Interviewer: What surface does the binder cover?

Designer: It covers one face of a helix, with the neighbouring strand and loops, on a DUF2188 domain-containing protein from Mesorhizobium. The patch mixes phenylalanines with polar and charged side chains, and the 82-residue minibinder lays its third and fourth helices across it. Every structure here is predicted, and every verdict on binding is computed from those models rather than measured.

Interviewer: The target sequence is: MASGAEKTPANAVRVERLDGEWAVQIVENGKVTQRLFETEQFAKNFANGQRIRLSLPVLPQHAGTGK

The starting binder is: SLEELVAEFIKALKKAKDKEELVKVVKEYLSKIVEIVDKSEVEEVAEAMIEAAEDSDDEELVKLAAKNFVKKILKEEEKRSQ

Co-folded model of the target and the binder:
Amino acid sequence: MASGAEKTPANAVRVERLDGEWAVQIVENGKVTQRLFETEQFAKNFANGQRIRLSLPVLPQHAGTGK
Amino acid sequence: SLEELVAEFIKALKKAKDKEELVKVVKEYLSKIVEIVDKSEVEEVAEAMIEAAEDSDDEELVKLAAKNFVKKILKEEEKRSQ
Repeated sequence: MASGAEKTPANAVRVERLDGEWAVQIVENGKVTQRLFETEQFAKNFANGQRIRLSLPVLPQHAGTGK
Repeated sequence: SLEELVAEFIKALKKAKDKEELVKVVKEYLSKIVEIVDKSEVEEVAEAMIEAAEDSDDEELVKLAAKNFVKKILKEEEKRSQ
């Protein structure tokens, strides 16, 4: 009956260093996709674009916590 | 020039008042920027920013993320010319 309660992981976006490149892993509704970037900053920009699309918290790129 | 195009983009972002206008500005300017820079990873990020503009209700976050992106493009392009 139960298919494993934690088998639908929460949406997430991760940036990791992978073999001299930067991998952005997107988990969306249990589906995992990956994009590779040579430039760290562009990987981070891509990841935040995906976080915004998925309504996830963005990683800080400025110090604006006082709003 | 790339610098002028980025400056105009940031100005247009500030003027965008709703989602429809924001999407139009992001699509129009990032398409031009991608054509000048001509790098596939830049094109992939531009598409992510367009998707974010189309799908997000948080327009201010979209504006901030797009602004940060194009500023990084300028920095990377200036490093190559030094």

Each round makes a replacement in the parent, the best design so far. What happens with S40P?

Designer: Binder Ser40, in helix 3, has no consistent contact with the target. Predicted affinity stays about level, so the starting design remains the parent. Proline finds no partner either, and its rigid ring is probably tolerated because it sits early in the helix.

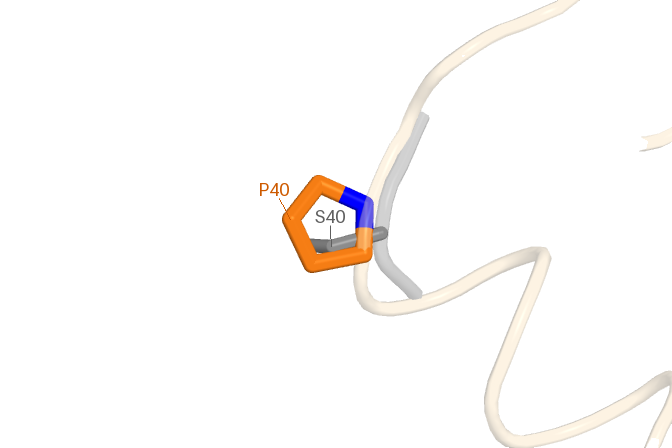
S40P, with the old side chain gray and the new one orange; target residues, blue in other close-ups, are too distant to appear. Each close-up shows one of several predicted models, with close polar atoms joined by dashes; the text follows the consensus of the predictions, so the two can differ.

Interviewer: And L64I, in helix 4?

Designer: Binder Leu64 only grazes target His62. The variant is about as good a predicted binder as the parent and is not kept. Isoleucine makes no lasting contact, which suggests that the touch on the histidine contributes little.

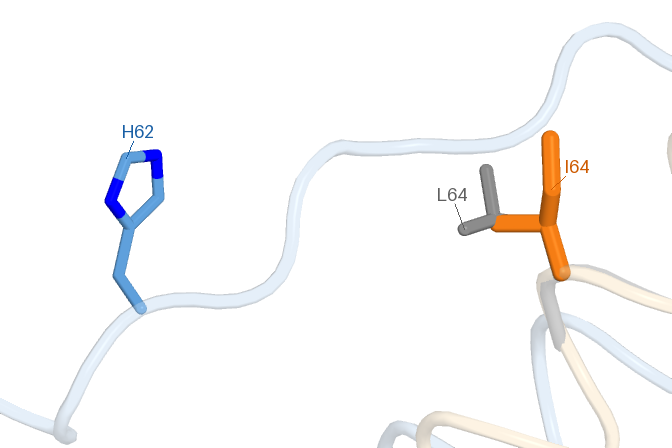
L64I beside target His62.

Interviewer: What does V45W do?

Designer: Binder Val45, in helix 3, nestles among target Phe37, Phe42, Asn45 and Phe46. Tryptophan is predicted to weaken binding greatly, and the parent stands. The variant cannot be placed on the target with confidence. An aromatic side chain might seem suited to phenylalanines, but the indole is probably too large for the space between them.

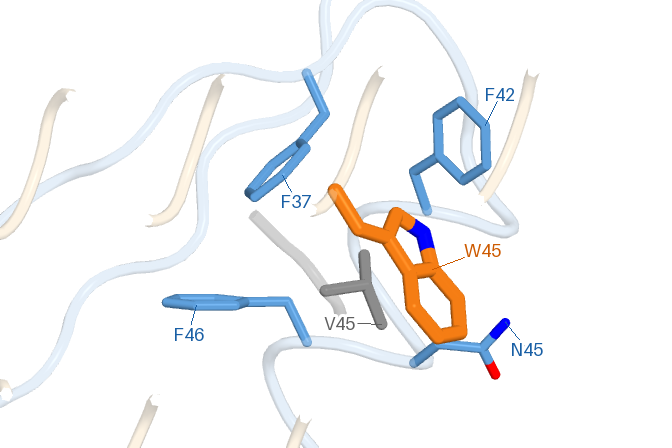
V45W among target Phe37, Phe42, Asn45 and Phe46.

Interviewer: How about its neighbour, with E44G?

Designer: Binder Glu44 lies against target Phe37. Predicted binding is essentially unchanged, and glutamate stays. Glycine loses that contact and merely brushes target Arg35 and Phe46, so this side chain seems to bear little of the load.

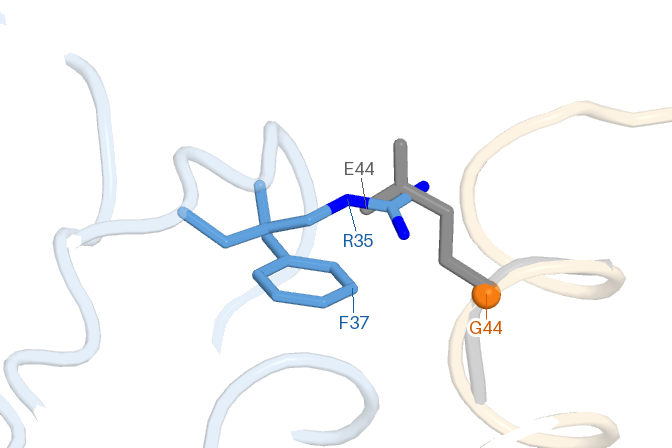
E44G with target Arg35 and Phe37.

Interviewer: E41L replaces another glutamate in that helix. What follows?

Designer: Binder Glu41 rests against target Phe37 and Phe42, and hydrogen bonds to the backbone of target Glu38 and Thr39 and to the Thr39 side chain. Predicted affinity falls sharply, so leucine is dropped. No reliable pose emerges. Leucine could cover aromatic rings, but its side chain cannot accept hydrogen bonds, so the likely cost is the anchor to the target's loop.

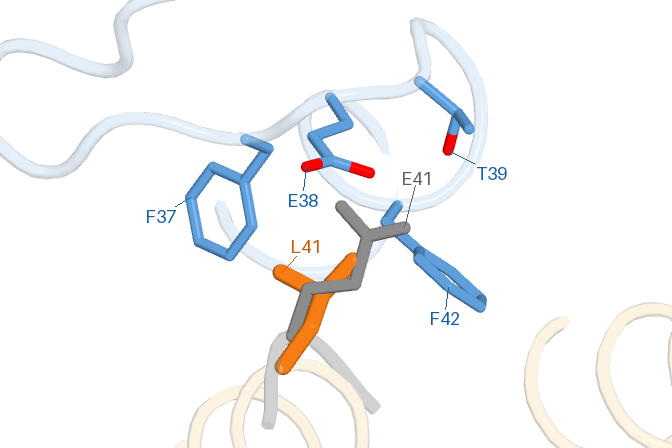
E41L with target Phe37, Glu38, Thr39 and Phe42.

Interviewer: What about K72H?

Designer: Binder Lys72, in helix 4, leans on target Gln41. Histidine makes neither a better nor a poorer predicted binder and is not adopted. It meets the same glutamine, which suggests that this contact needs neither lysine's length nor its full positive charge.

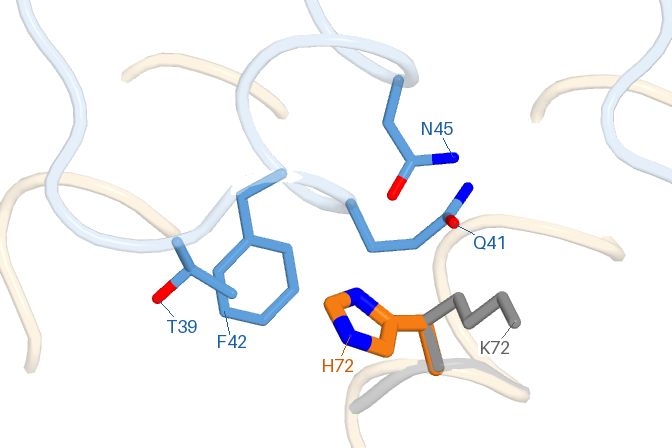
K72H near target Thr39, Gln41, Phe42 and Asn45.

Interviewer: And F69Y, a turn away?

Designer: Binder Phe69 sits against target Phe42 and Asn45. The tyrosine variant is a far poorer predicted binder, so phenylalanine stays. The model offers no trustworthy arrangement of the complex. Tyrosine adds only a hydroxyl, which may crowd the interface or be buried without a hydrogen-bond partner.

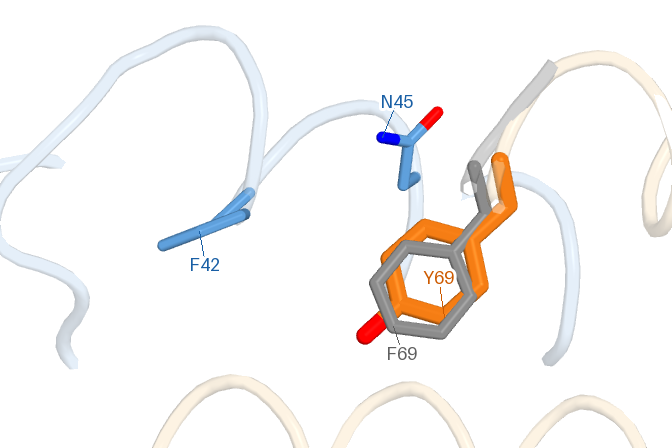
F69Y beside target Phe42 and Asn45.

Interviewer: Back in helix 3, how does A52Q fare?

Designer: Binder Ala52 fits against target Gly49 and Ile52. Predicted affinity drops steeply, and the replacement is discarded. No dependable pose is found. Glycine has no side chain, so the target's helix can come very close here, probably leaving room for a methyl group but not for glutamine.

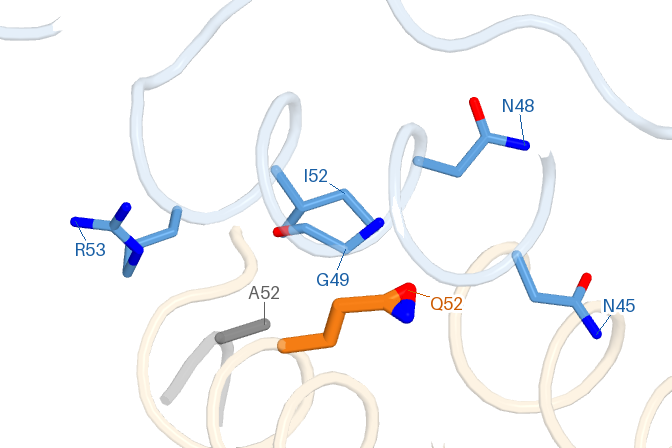
A52Q with target Asn45, Asn48, Gly49, Ile52 and Arg53.

Interviewer: What about A52V at the same position?

Designer: This again replaces the alanine facing target Gly49 and Ile52. It too is predicted to weaken binding severely, and alanine stays. The binder's placement is again uncertain. Valine is nonpolar and fairly small, so bulk is a likelier shared explanation than glutamine's polarity.

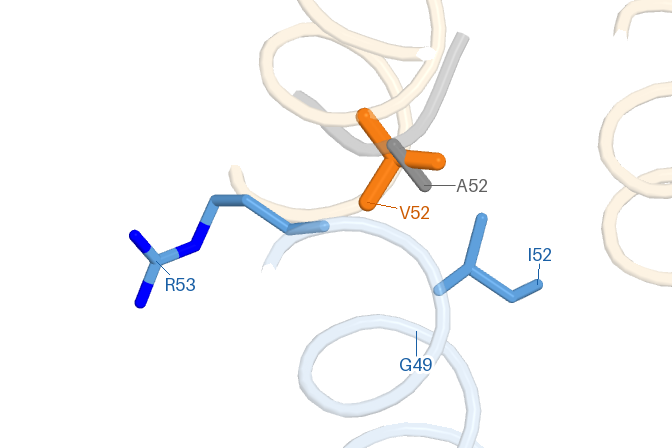
A52V with target Gly49, Ile52 and Arg53.

Interviewer: What comes of M49Q?

Designer: Binder Met49, in helix 3, stretches over target Asn45 and Gly49. Predicted affinity hardly moves, and the parent is retained. Glutamine hydrogen bonds to the backbone of target Asn45, while binder Ser56, in a loop, loses touch with target Ile52. The polar contact may roughly repay the lost packing.

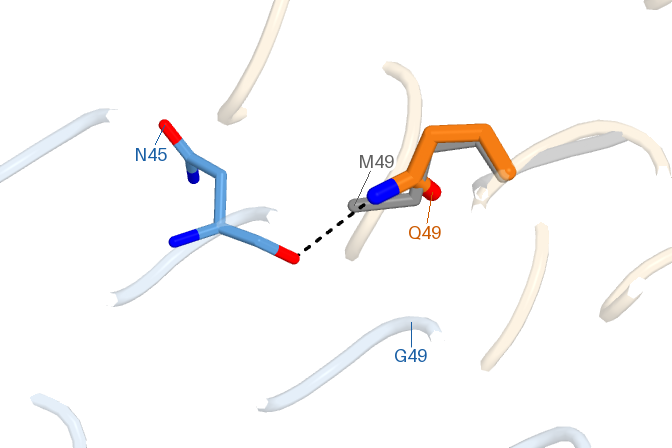
M49Q beside target Asn45 and Gly49.

Interviewer: And V45A?

Designer: This returns to the binder valine surrounded by target Phe37, Phe42, Asn45 and Phe46. Alanine gives a much poorer predicted binder and is not kept. The complex has no convincing pose. Alanine probably leaves a hollow where tryptophan overfills the space, so the site appears to need a closely matched size.

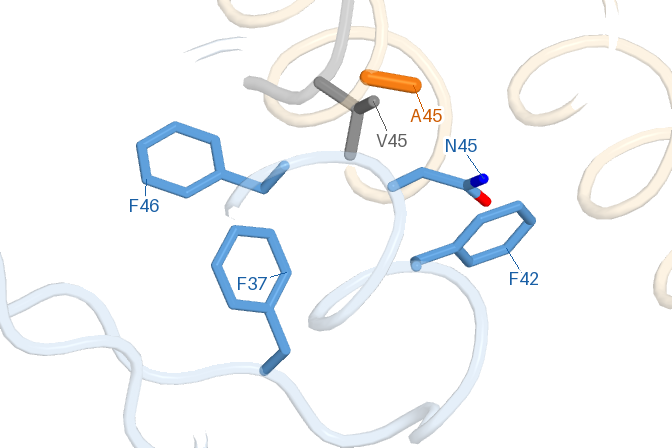
V45A overlaid on the parent's pose, with target Phe37, Phe42, Asn45 and Phe46.

Interviewer: How does L64V compare with the parent?

Designer: Binder Leu64 has just its glancing contact with target His62. Predicted binding is about the same, so leucine remains. Valine has no steady partner, and binder Ser56 parts from target Ile52. As with isoleucine, the position seems too peripheral for a conservative replacement to matter.

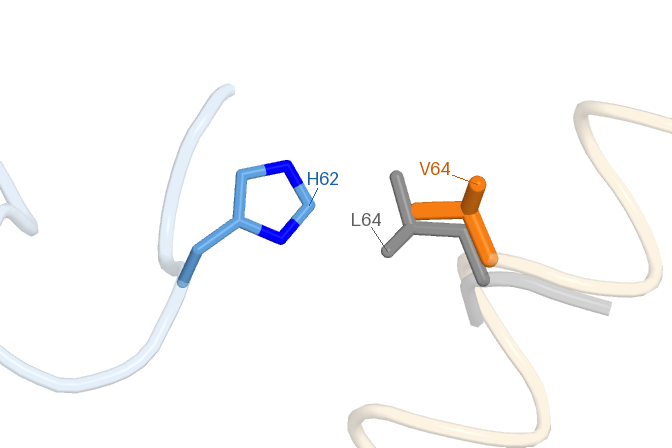
L64V beside target His62.

Interviewer: What does L61I change?

Designer: Binder Leu61, in helix 4, touches target Ile52 and Val58. There is no appreciable shift in predicted affinity, and the parent stands. Isoleucine keeps both contacts, so this nonpolar patch seems to accept either shape. Elsewhere, binder Asn68 gains a hydrogen bond to target Asn45, and binder Ser56 loses its contact with target Ile52.

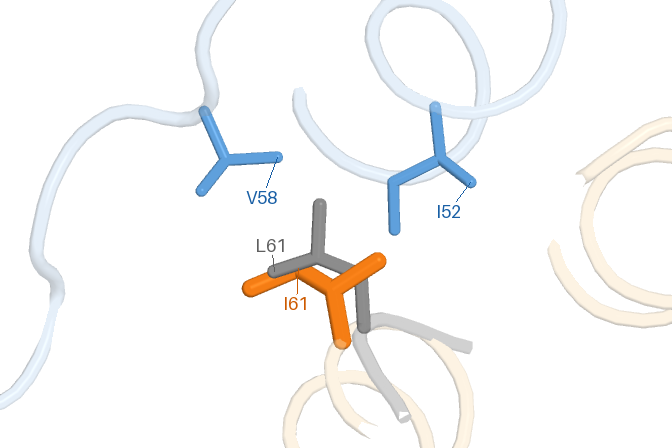
L61I with target Ile52 and Val58.

Interviewer: And E41Y?

Designer: Binder Glu41 is the residue that lies on target Phe37 and Phe42 while hydrogen bonding to the target's loop at Glu38 and Thr39. Tyrosine is predicted to weaken binding by a wide margin and is set aside. It yields no credible pose. Its hydroxyl can form hydrogen bonds, but probably cannot match the geometry of a carboxylate. Together with leucine, this suggests that nonpolar surface cannot substitute for the bonds to the loop.

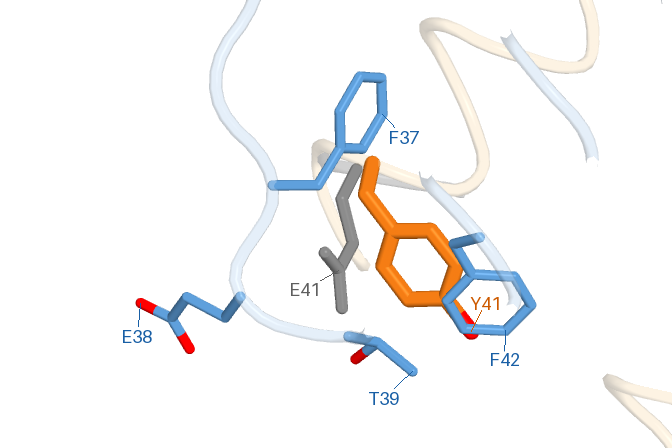
E41Y overlaid on the parent's pose, with target Phe37, Glu38, Thr39 and Phe42.

Interviewer: What happens with D55A?

Designer: Binder Asp55, at the end of helix 3, lies against target Arg53. Predicted affinity rises, and this variant becomes the parent. Alanine still touches the arginine, while binder Ser56 loses contact with target Ile52. The contacts do not explain the gain. In the starting design the salt bridge to that arginine comes from binder Glu51, so the aspartate's charge may be dispensable, and alanine generally suits a helix better.

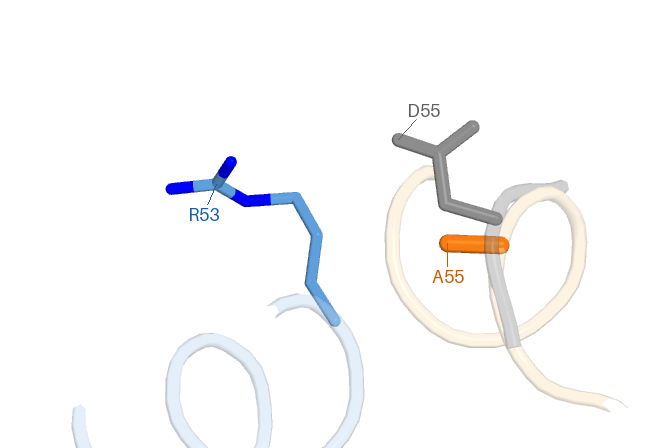
D55A beside target Arg53.

Interviewer: On that parent, what does K72N do?

Designer: It replaces the binder lysine resting on target Gln41. The result is a better predicted binder and becomes the parent, carrying D55A with it. Asparagine keeps the glutamine contact and adds a hydrogen bond to target Asn45. Histidine, tried on the earlier parent, shows neither that bond nor a gain, so a well-placed amide is a likelier cause than removal of the lysine alone.

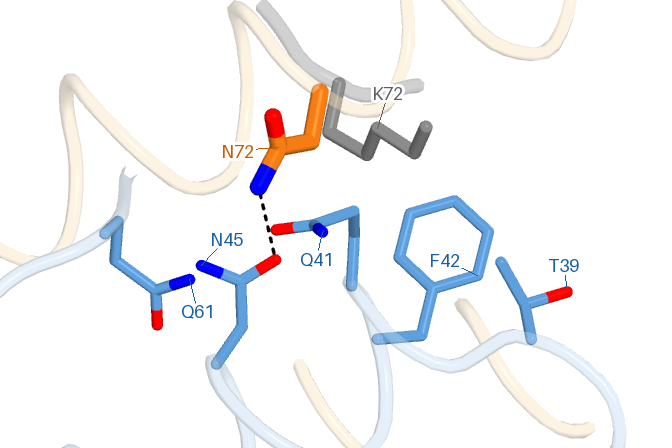
K72N with target Thr39, Gln41, Phe42, Asn45 and Gln61.

Interviewer: And A52K?

Designer: Binder Ala52 still sits against target Gly49 and Ile52. With lysine, predicted affinity falls far below the parent's, so alanine is retained. No pose can be assigned with confidence. Polar, nonpolar and charged replacements all fare alike here, and all are larger than alanine, which points to a lack of room.

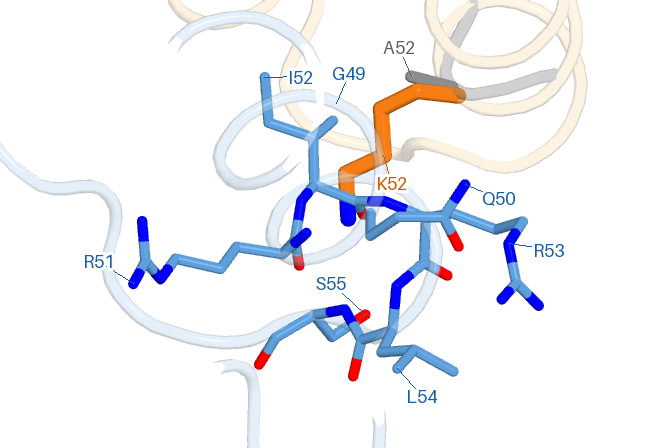
A52K overlaid on the parent's pose, with target residues including Gly49, Gln50, Ile52 and Arg53.

Interviewer: Which design comes out best overall?

Designer: The one carrying D55A and K72N, which is a better predicted binder than the start and has a confidently modelled interface. Its sequence is: SLEELVAEFIKALKKAKDKEELVKVVKEYLSKIVEIVDKSEVEEVAEAMIEAAEASDDEELVKLAAKNFVKNILKEEEKRSQ

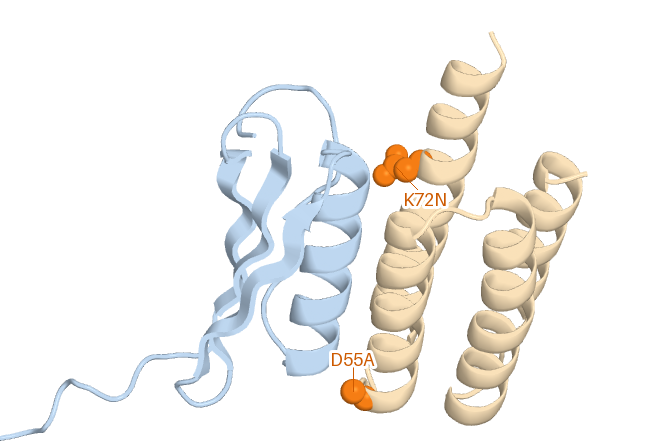
The final complex, with the target pale blue, the binder pale orange and the side chains from D55A and K72N as orange spheres.

Interviewer: So what does this target want from a binder?

Designer: The predictions favor a close fit around the target's phenylalanines, held by hydrogen bonds at the edge. On the binder, that means a carboxylate at Glu41 for the target's Glu38 and Thr39 loop, a compact branched side chain at Val45 against target Phe42 and Phe46, and a plain aromatic ring at Phe69. Opposite target Gly49, they favor the small methyl group of binder Ala52.

They also favor alanine at binder position 55, beside target Arg53, and a short amide at binder position 72 that can bond to target Asn45. Binder positions 40, 44, 49, 61 and 64 tolerate the replacements tried, without predicted benefit. Binder Val42, Ala48, Glu51, Ile73 and Glu76 also meet the target, but their importance is untested. What the predictions argue against in the binder is trading Glu41 for a hydrophobic or aromatic residue, shrinking or greatly enlarging Val45, adding a hydroxyl to Phe69, and putting a bulkier side chain in place of Ala52.